# Mutating a Minibinder Against a Bacterial PIN Domain-Containing Protein

Target, a bacterial PIN domain-containing protein (possibly one domain of it): MILCDAGVLLCLVDRTQSQHNAYKNAVLRLETPLLTTWSCLTEAMYLALHRGGWQMQKQLGQLLLDKLLVVYDIQESDYSRLLALMEQYRDRPMDLADATLVLVAEKTGYRQILTIDSDFLFYRITNKESFDIIQV

Starting binder, a 78-residue minibinder and the first parent sequence: NEEEELSADERQMLRLREAEDNVFDAFMRFAKLVLEELEEYAEEAEDEDDEDEDASDLFDWLLDMLKAMAERAKKRKQ

Backbone model:
Amino acid sequence: MILCDAGVLLCLVDRTQSQHNAYKNAVLRLETPLLTTWSCLTEAMYLALHRGGWQMQKQLGQLLLDKLLVVYDIQESDYSRLLALMEQYRDRPMDLADATLVLVAEKTGYRQILTIDSDFLFYRITNKESFDIIQV
Amino acid sequence: NEEEELSADERQMLRLREAEDNVFDAFMRFAKLVLEELEEYAEEAEDEDDEDEDASDLFDWLLDMLKAMAERAKKRKQ
Repeated sequence: MILCDAGVLLCLVDRTQSQHNAYKNAVLRLETPLLTTWSCLTEAMYLALHRGGWQMQKQLGQLLLDKLLVVYDIQESDYSRLLALMEQYRDRPMDLADATLVLVAEKTGYRQILTIDSDFLFYRITNKESFDIIQV
Repeated sequence: NEEEELSADERQMLRLREAEDNVFDAFMRFAKLVLEELEEYAEEAEDEDDEDEDASDLFDWLLDMLKAMAERAKKRKQ
């Protein structure tokens, strides 16, 4: 599966984004579902509502209903690691959404990510491996 | 018969694996939405500052990819 942040989720449903078609093409080429977290989805839904109202929210929700987009369930046992990640990167800072994506990579072994956030060049998985940032 | 209860993490990995194994239908529905959107672009975009060259290439590539996916589905089924 390919990890996906809020910026890419918005880009997939907002036709006014300059990279809208590029990210749709990338998703079609990858032939695998996108994996995100509730933190990322919450941010994307907020942005979708403010940019395109219900119709854009509906399109984002349709990705979930169609099972192209899957949400990783953060467990209570993950909370201490999330806080450790945000502490480690506190000087950038690291928001919760980014921390959850790093955690998911650590827990699943998926290293490929669709993101427009250059901070993923800087983050490390289990404090050693880099993300494989998919170029569009 | 011994029953090993799966941990929450193990159930999650099985769920993610199932999503990967069942991606074909999700992919086909997404491809259909992309085609519908490109047709809307073609109707709306009479203006040359759009990504009309990229949109046309994406449409052609999408058709070719749908053909390739259909051929792979035939091979997978025997």

All structures and binding effects here are computed estimates, and only experiments could confirm them.

## Glu3Tyr/Tyr41Glu/Met69Phe

Q: On the binder, Glu3 lies in a loop and Met69 on helix 2, neither with a steady target contact, while Tyr41 on helix 1 packs against target Arg15. What happens when all three change?

A: Predicted binding is essentially unchanged, and the parent sequence stays. Glu41 now forms a salt bridge with target Arg15, and Phe69 reaches target Glu31, while Tyr3 still touches nothing steadily. Binder Glu37 gains a salt bridge to Arg15 as Glu44 loses one, so the acidic partners of this arginine may simply be trading places.

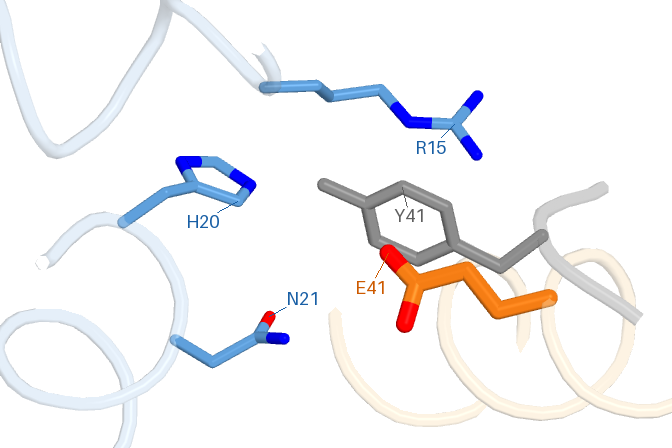
Close-up of Tyr41Glu near target Arg15, His20 and Asn21, with the old side chain gray, the new one orange and the target's residues blue. These views use one predicted model apiece and draw its polar contacts as dashes; the text counts only contacts that most of the models share.

## Arg29Lys/Glu37Asp

Q: Both residues sit on helix 1. Arg29 packs on target Asp66, pairs with its charge and hydrogen-bonds to its backbone; Glu37 contacts target Arg15 and His20 and forms a salt bridge with Lys24. Do shorter or simpler side chains of the same charge serve as well?

A: Predicted affinity stays about level, so the parent sequence is kept. Lys29 still packs on Asp66 but loses the salt bridge and hydrogen bond, and Asp37 keeps only its salt bridge to Lys24. Keeping each charge may be what makes the pair tolerable.

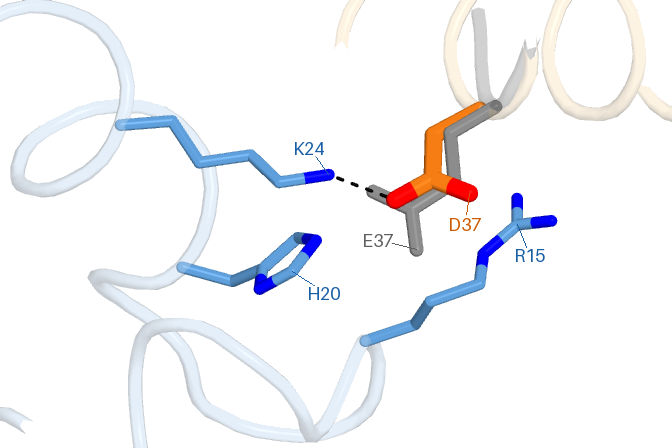
Close-up of Glu37Asp with target Arg15, His20 and Lys24.

## Arg29Leu/Ala31Ile/Leu58Phe

Q: Arg29 holds target Asp66 as before, Ala31 on helix 1 lies lightly against target Leu28, and Leu58 on helix 2 packs on target Asn21 and Asn25. What do three larger or greasier replacements do?

A: This mutant is computed to be highly unfavorable, and it is dropped. The model no longer places the binder with confidence, so no new contacts can be read. Leucine cannot pair with the charge of Asp66, which is one plausible cause, but the three mutations are not separated.

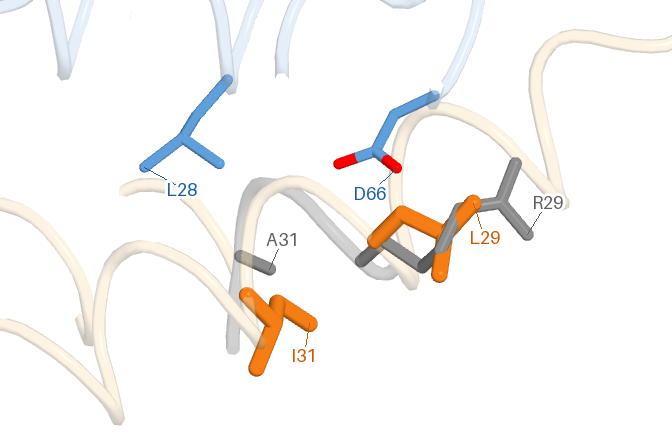
Close-up of Arg29Leu and Ala31Ile with target Leu28 and Asp66.

## Leu33Asp/Val34Phe

Q: These neighbors lie on helix 1. Leu33 only grazes target Asp66, whereas Val34 packs on target Lys24 and Leu28. How does the interface respond to an acid and an aromatic ring here?

A: Predicted affinity increases, and this mutant becomes the parent sequence. Phe34 packs on target Asn21 and Lys24, while binder Ala31 takes up contact with Leu28. Asp33 has no steady contact. Glu37 gains a salt bridge to target Arg15 and Glu44 loses its own. The larger ring at 34 probably covers more surface, though the two mutations are tested only together.

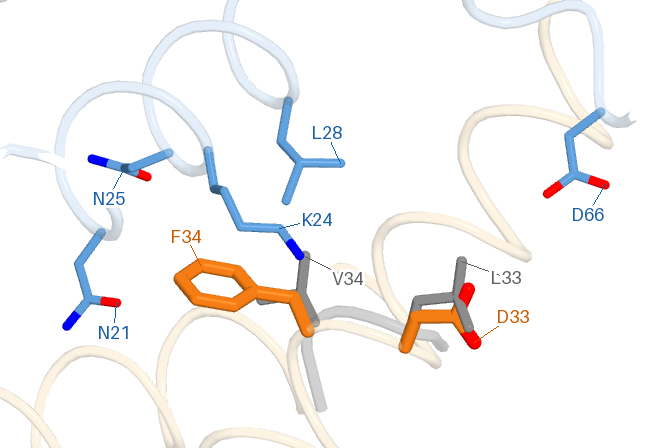
Close-up of Val34Phe and Leu33Asp with target Asn21, Lys24, Asn25, Leu28 and Asp66.

## Glu20Trp/Glu37Tyr/Glu40Tyr

Q: Three helix 1 acids become aromatic. Glu20 packs on target Met1 and Pro33 and hydrogen-bonds to the Met1 backbone and to Tyr110; Glu37 contacts target Arg15, His20 and Lys24; Glu40 forms a salt bridge with Arg15. Can rings replace them?

A: Predicted binding is greatly reduced, and the parent sequence remains. No trustworthy placement of this mutant emerges, so its contacts stay unknown. Losing negative charge opposite Arg15 and Lys24 likely hurts, but the bulky Trp20 could be equally responsible.

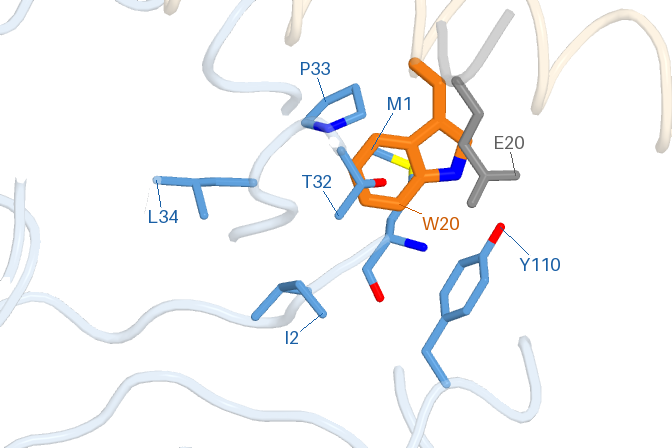
Close-up of Glu20Trp, laid onto the earlier design's pose, with target Met1, Ile2, Thr32, Pro33, Leu34 and Tyr110.

## Glu37Asp

Q: Here the mutation seen earlier beside Arg29Lys stands alone. In the current parent sequence, Glu37 packs on target Arg15 and His20, hydrogen-bonds to His20, and pairs with both Arg15 and Lys24. Is the shorter acid enough?

A: Predicted affinity decreases, and the mutation is not kept. Asp37 holds on to Arg15 but gives up His20 and Lys24. The charge is the same, so the shorter side chain is the likely reason, although the same change is neutral in the earlier pairing.

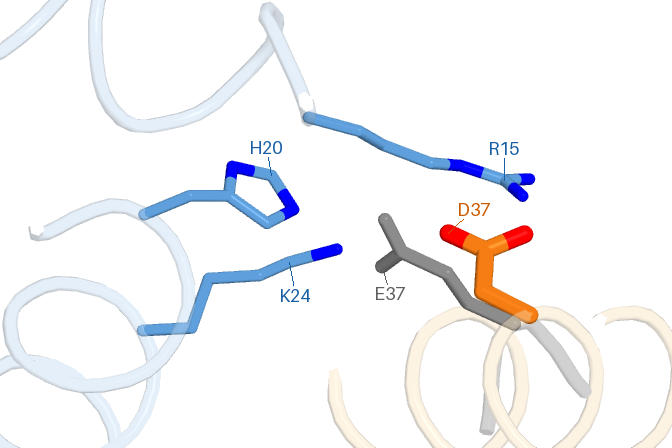
Close-up of Glu37Asp with target Arg15, His20 and Lys24.

## Phe27Leu

Q: Phe27, on helix 1, packs on target Val27, Leu28, Glu31, Thr32 and Leu68. What if the ring gives way to a smaller aliphatic side chain?

A: The mutation is computed to be favorable, and it enters the parent sequence. Leu27 packs steadily only on Glu31 in this model, so the contacts do not explain the gain. The smaller side chain may relieve crowding, but that is a guess.

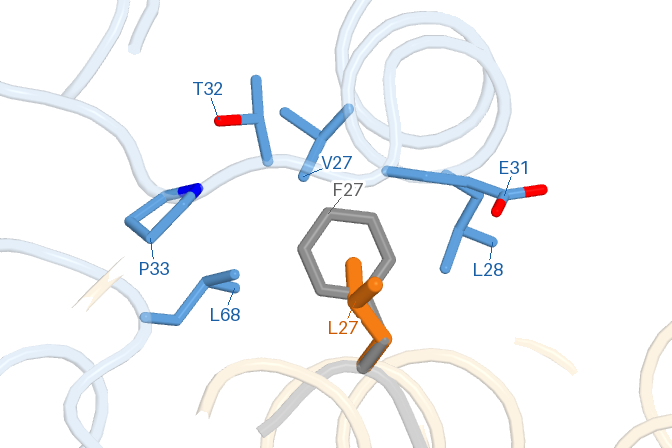
Close-up of Phe27Leu with target Val27, Leu28, Glu31, Thr32, Pro33 and Leu68.

## Gln12Asn/Leu62Val/Met69Phe

Q: Gln12 on helix 1 packs on target Tyr72 and Asp73 and hydrogen-bonds to the Asp73 backbone. On helix 2, Leu62 just brushes target Leu28 and Met69 has no steady contact. What do these three do together?

A: Predicted binding is improved, and all three mutations carry forward. Asn12 preserves every contact of Gln12, Val62 now packs on Leu28, and Phe69 packs on Leu28 and Glu31. Elsewhere, binder Ala8, Leu16 and Ala19 gain contacts with Gln75, Val70 and Pro33, while Met13 loses Thr108 and Leu16 loses Tyr72. Added nonpolar contact around Leu28 is a plausible contributor, but no single mutation can claim the gain.

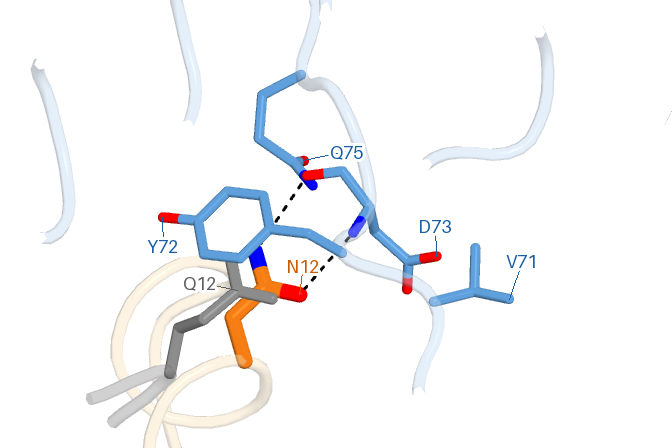
Close-up of Gln12Asn with target Val71, Tyr72, Asp73 and Gln75.

## Glu18Asp/Leu58Met

Q: Glu18 on helix 1 has no steady target contact, and Leu58 on helix 2 packs on target Asn21. Do these conservative swaps matter?

A: Predicted affinity is flat, and the parent sequence stands. Asp18 gains a salt bridge with target Lys67, and Met58 packs on Asn21 just as leucine does. The new charge pair brings no visible benefit, perhaps because it is exposed to water.

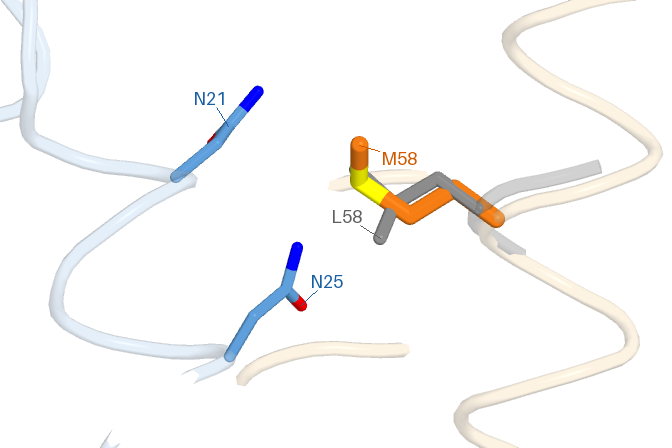
Close-up of Leu58Met with target Asn21 and Asn25.

## Asn22Ser/Leu63Glu/Met65Arg

Q: Asn22 on helix 1 and Leu63 on helix 2 make no steady target contact, while Met65 on helix 2 packs on target Leu28. What follows from these changes?

A: Predicted binding is about the same, so nothing is carried forward. Arg65 exchanges Leu28 for a salt bridge with target Glu31, Ser22 only skims Lys67, and Glu63 remains without contact. Binder Phe24 loses Glu31. The new charge pair may offset the lost packing.

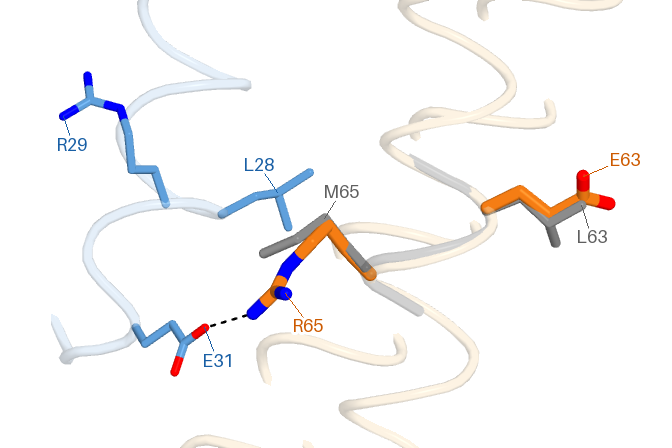
Close-up of Met65Arg and Leu63Glu with target Leu28, Arg29 and Glu31.

## Arg15Asp/Ala55Leu

Q: Binder Arg15, on helix 1, hydrogen-bonds to the target Val71 backbone and forms a salt bridge with Asp73; Ala55 on helix 2 has no steady contact. What does reversing the charge at 15 cost?

A: No clear change in predicted affinity appears, and the parent sequence is retained. Asp15 merely grazes target Val70, and Leu55 touches nothing steadily. The contacts alone would suggest a loss, so they do not explain this result.

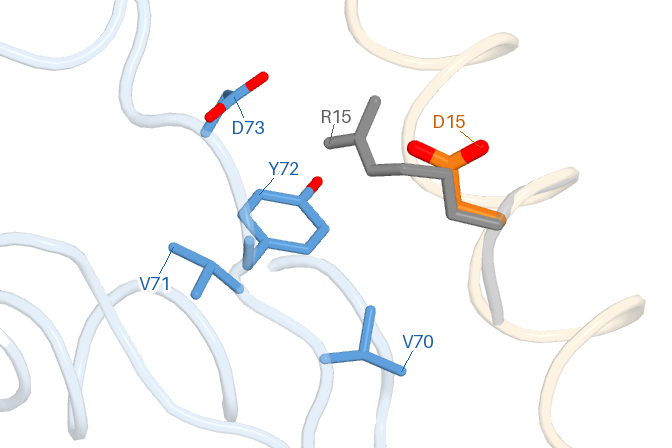
Close-up of Arg15Asp with target Val70, Val71, Tyr72 and Asp73.

## Leu16Tyr/Phe34Leu

Q: Leu16 packs on target Met1, Leu35 and Val70, and Phe34 packs on Asn21 and Lys24, both from helix 1. What happens when one gains a ring and the other loses it?

A: Predicted binding is reduced, and the parent sequence is unchanged. Tyr16 adds target Tyr110 to its contacts, but Leu34 keeps only Lys24. Binder Asn12 loses Tyr72 and Asp73, while Val23 and Ala26 gain Glu31 and Asp66. The bulkier Tyr16 may disturb Asn12, though Phe34Leu could also contribute.

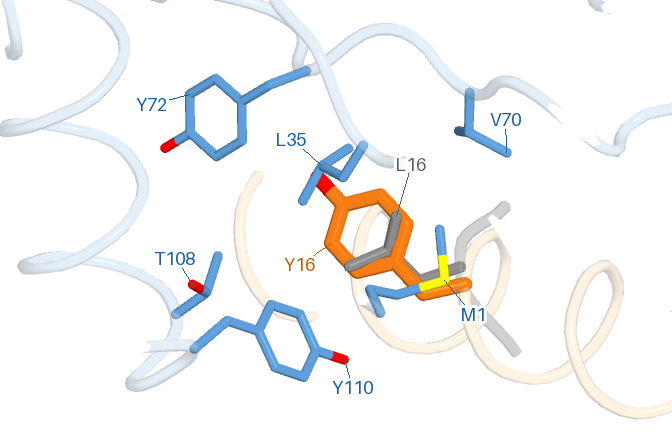
Close-up of Leu16Tyr with target Met1, Leu35, Val70, Tyr72, Thr108 and Tyr110.

## Phe30Asp

Q: Phe30, on helix 1, packs on target Lys24, Val27, Leu28, Leu63 and Leu68. Can a small acid stand in its place?

A: This mutation is computed to be severely unfavorable, and it is rejected. The model finds no dependable placement for the binder. A charged side chain among mostly greasy target residues is the likely problem, and here only one mutation is involved.

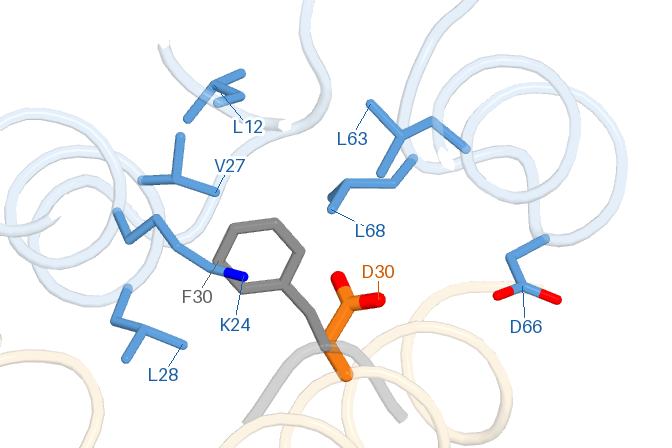
Close-up of Phe30Asp, laid onto the earlier design's pose, with target Leu12, Lys24, Val27, Leu28, Leu63, Asp66 and Leu68.

## Arg72Trp

Q: Arg72, on helix 2, forms a salt bridge with target Glu31. Does a large aromatic side chain do the same job?

A: Predicted affinity decreases sharply, and arginine stays. Trp72 still packs on Glu31 and hydrogen-bonds to it, but binder Phe24 loses its contact there. Tryptophan has no positive charge to answer the glutamate, which probably accounts for part of the loss.

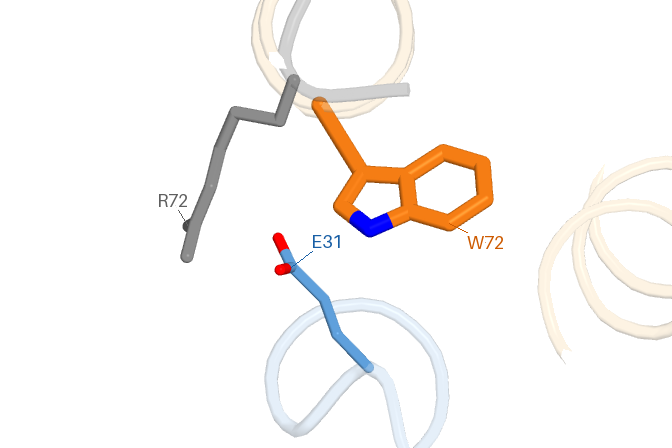
Close-up of Arg72Trp with target Glu31, the old binder laid onto the new pose.

## Glu18Asp/Ala31Val/Phe34Leu

Q: All three lie on helix 1: Glu18 has no steady contact, Ala31 lightly touches target Leu28, and Phe34 packs on Asn21 and Lys24. How does this combination fare?

A: It is computed to be strongly unfavorable, and the parent sequence holds. Asp18 pairs with target Lys67, Val31 still only brushes Leu28, and Leu34 loses Asn21. Binder Phe24, Glu37 and Leu58 lose contacts with Glu31, Arg15 and Asn21, while Met65 and Arg76 gain Asn25 and Glu31. Extra bulk at 31 is one suspect, but the combination does not isolate it.

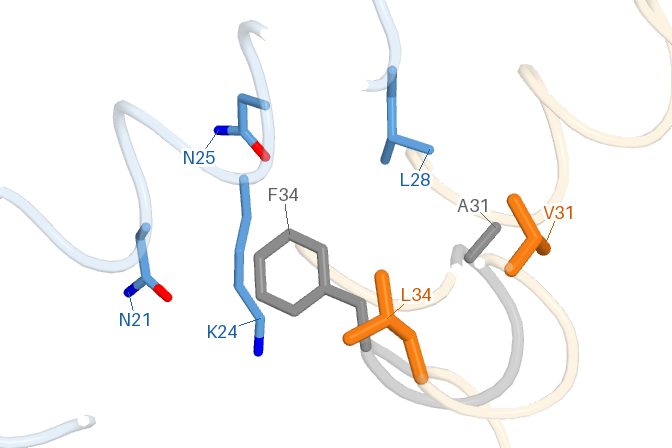
Close-up of Phe34Leu and Ala31Val with target Asn21, Lys24, Asn25 and Leu28.

## Asp50Glu

Q: Asp50 sits in a loop, away from the target. Does a longer acid there change anything?

A: Predicted binding is unchanged, and the parent sequence stays. Glu50 makes no steady contact either, and the charge is the same, so a neutral result is unsurprising.

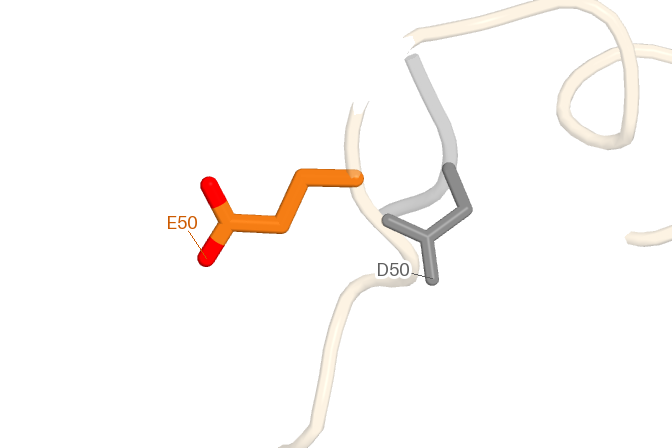
Close-up of Asp50Glu, with no target residue close enough to be drawn.

## The Final Sequence

The overall best carries Gln12Asn/Phe27Leu/Leu33Asp/Val34Phe/Leu62Val/Met69Phe, and its predicted affinity is far above that of the starting binder: NEEEELSADERNMLRLREAEDNVFDALMRFAKDFLEELEEYAEEAEDEDDEDEDASDLFDWVLDMLKAFAERAKKRKQ

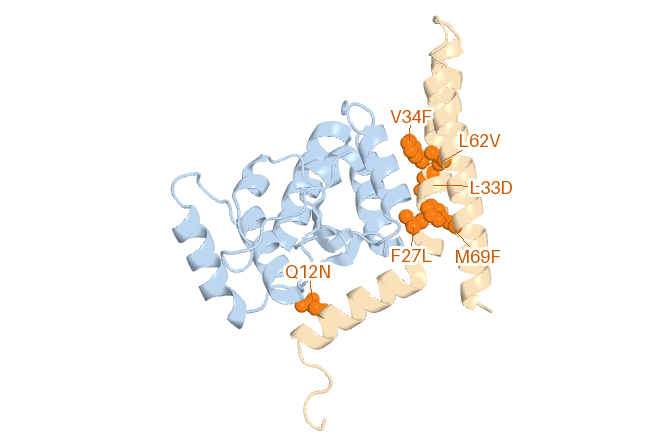
The whole final complex, with the target pale blue, the binder pale orange and the side chains that differ from the start as orange spheres.

## What This Target Wants From a Binder

The predictions favor a greasy center on helix 1. Phe30 meets target Val27, Leu28, Leu63 and Leu68, and an acid there is the clearest thing to avoid. Leucine is preferred to phenylalanine at 27. An aromatic residue at 34 looks helpful, since leucine appears there only in losing mutants, though never alone. Ala31 is best left small, with the same caution.

Around this center, charge should match the target. Arg72 faces Glu31, and tryptophan is a poor substitute. Glu37 serves Arg15, His20 and Lys24, and full glutamate length seems safer than aspartate. At 29, a positive side chain suits Asp66: lysine is tolerated in one pair, while leucine occurs only in a failed triple. Replacing the acids at 20, 37 and 40 with aromatics together is also disfavored.

On helix 2, Val62 and Phe69 add nonpolar contact near Leu28, but their benefit is not separated from that of Asn12. Position 15 appears forgiving despite its polar contacts, a reminder that a contact in a model is not proof of its importance.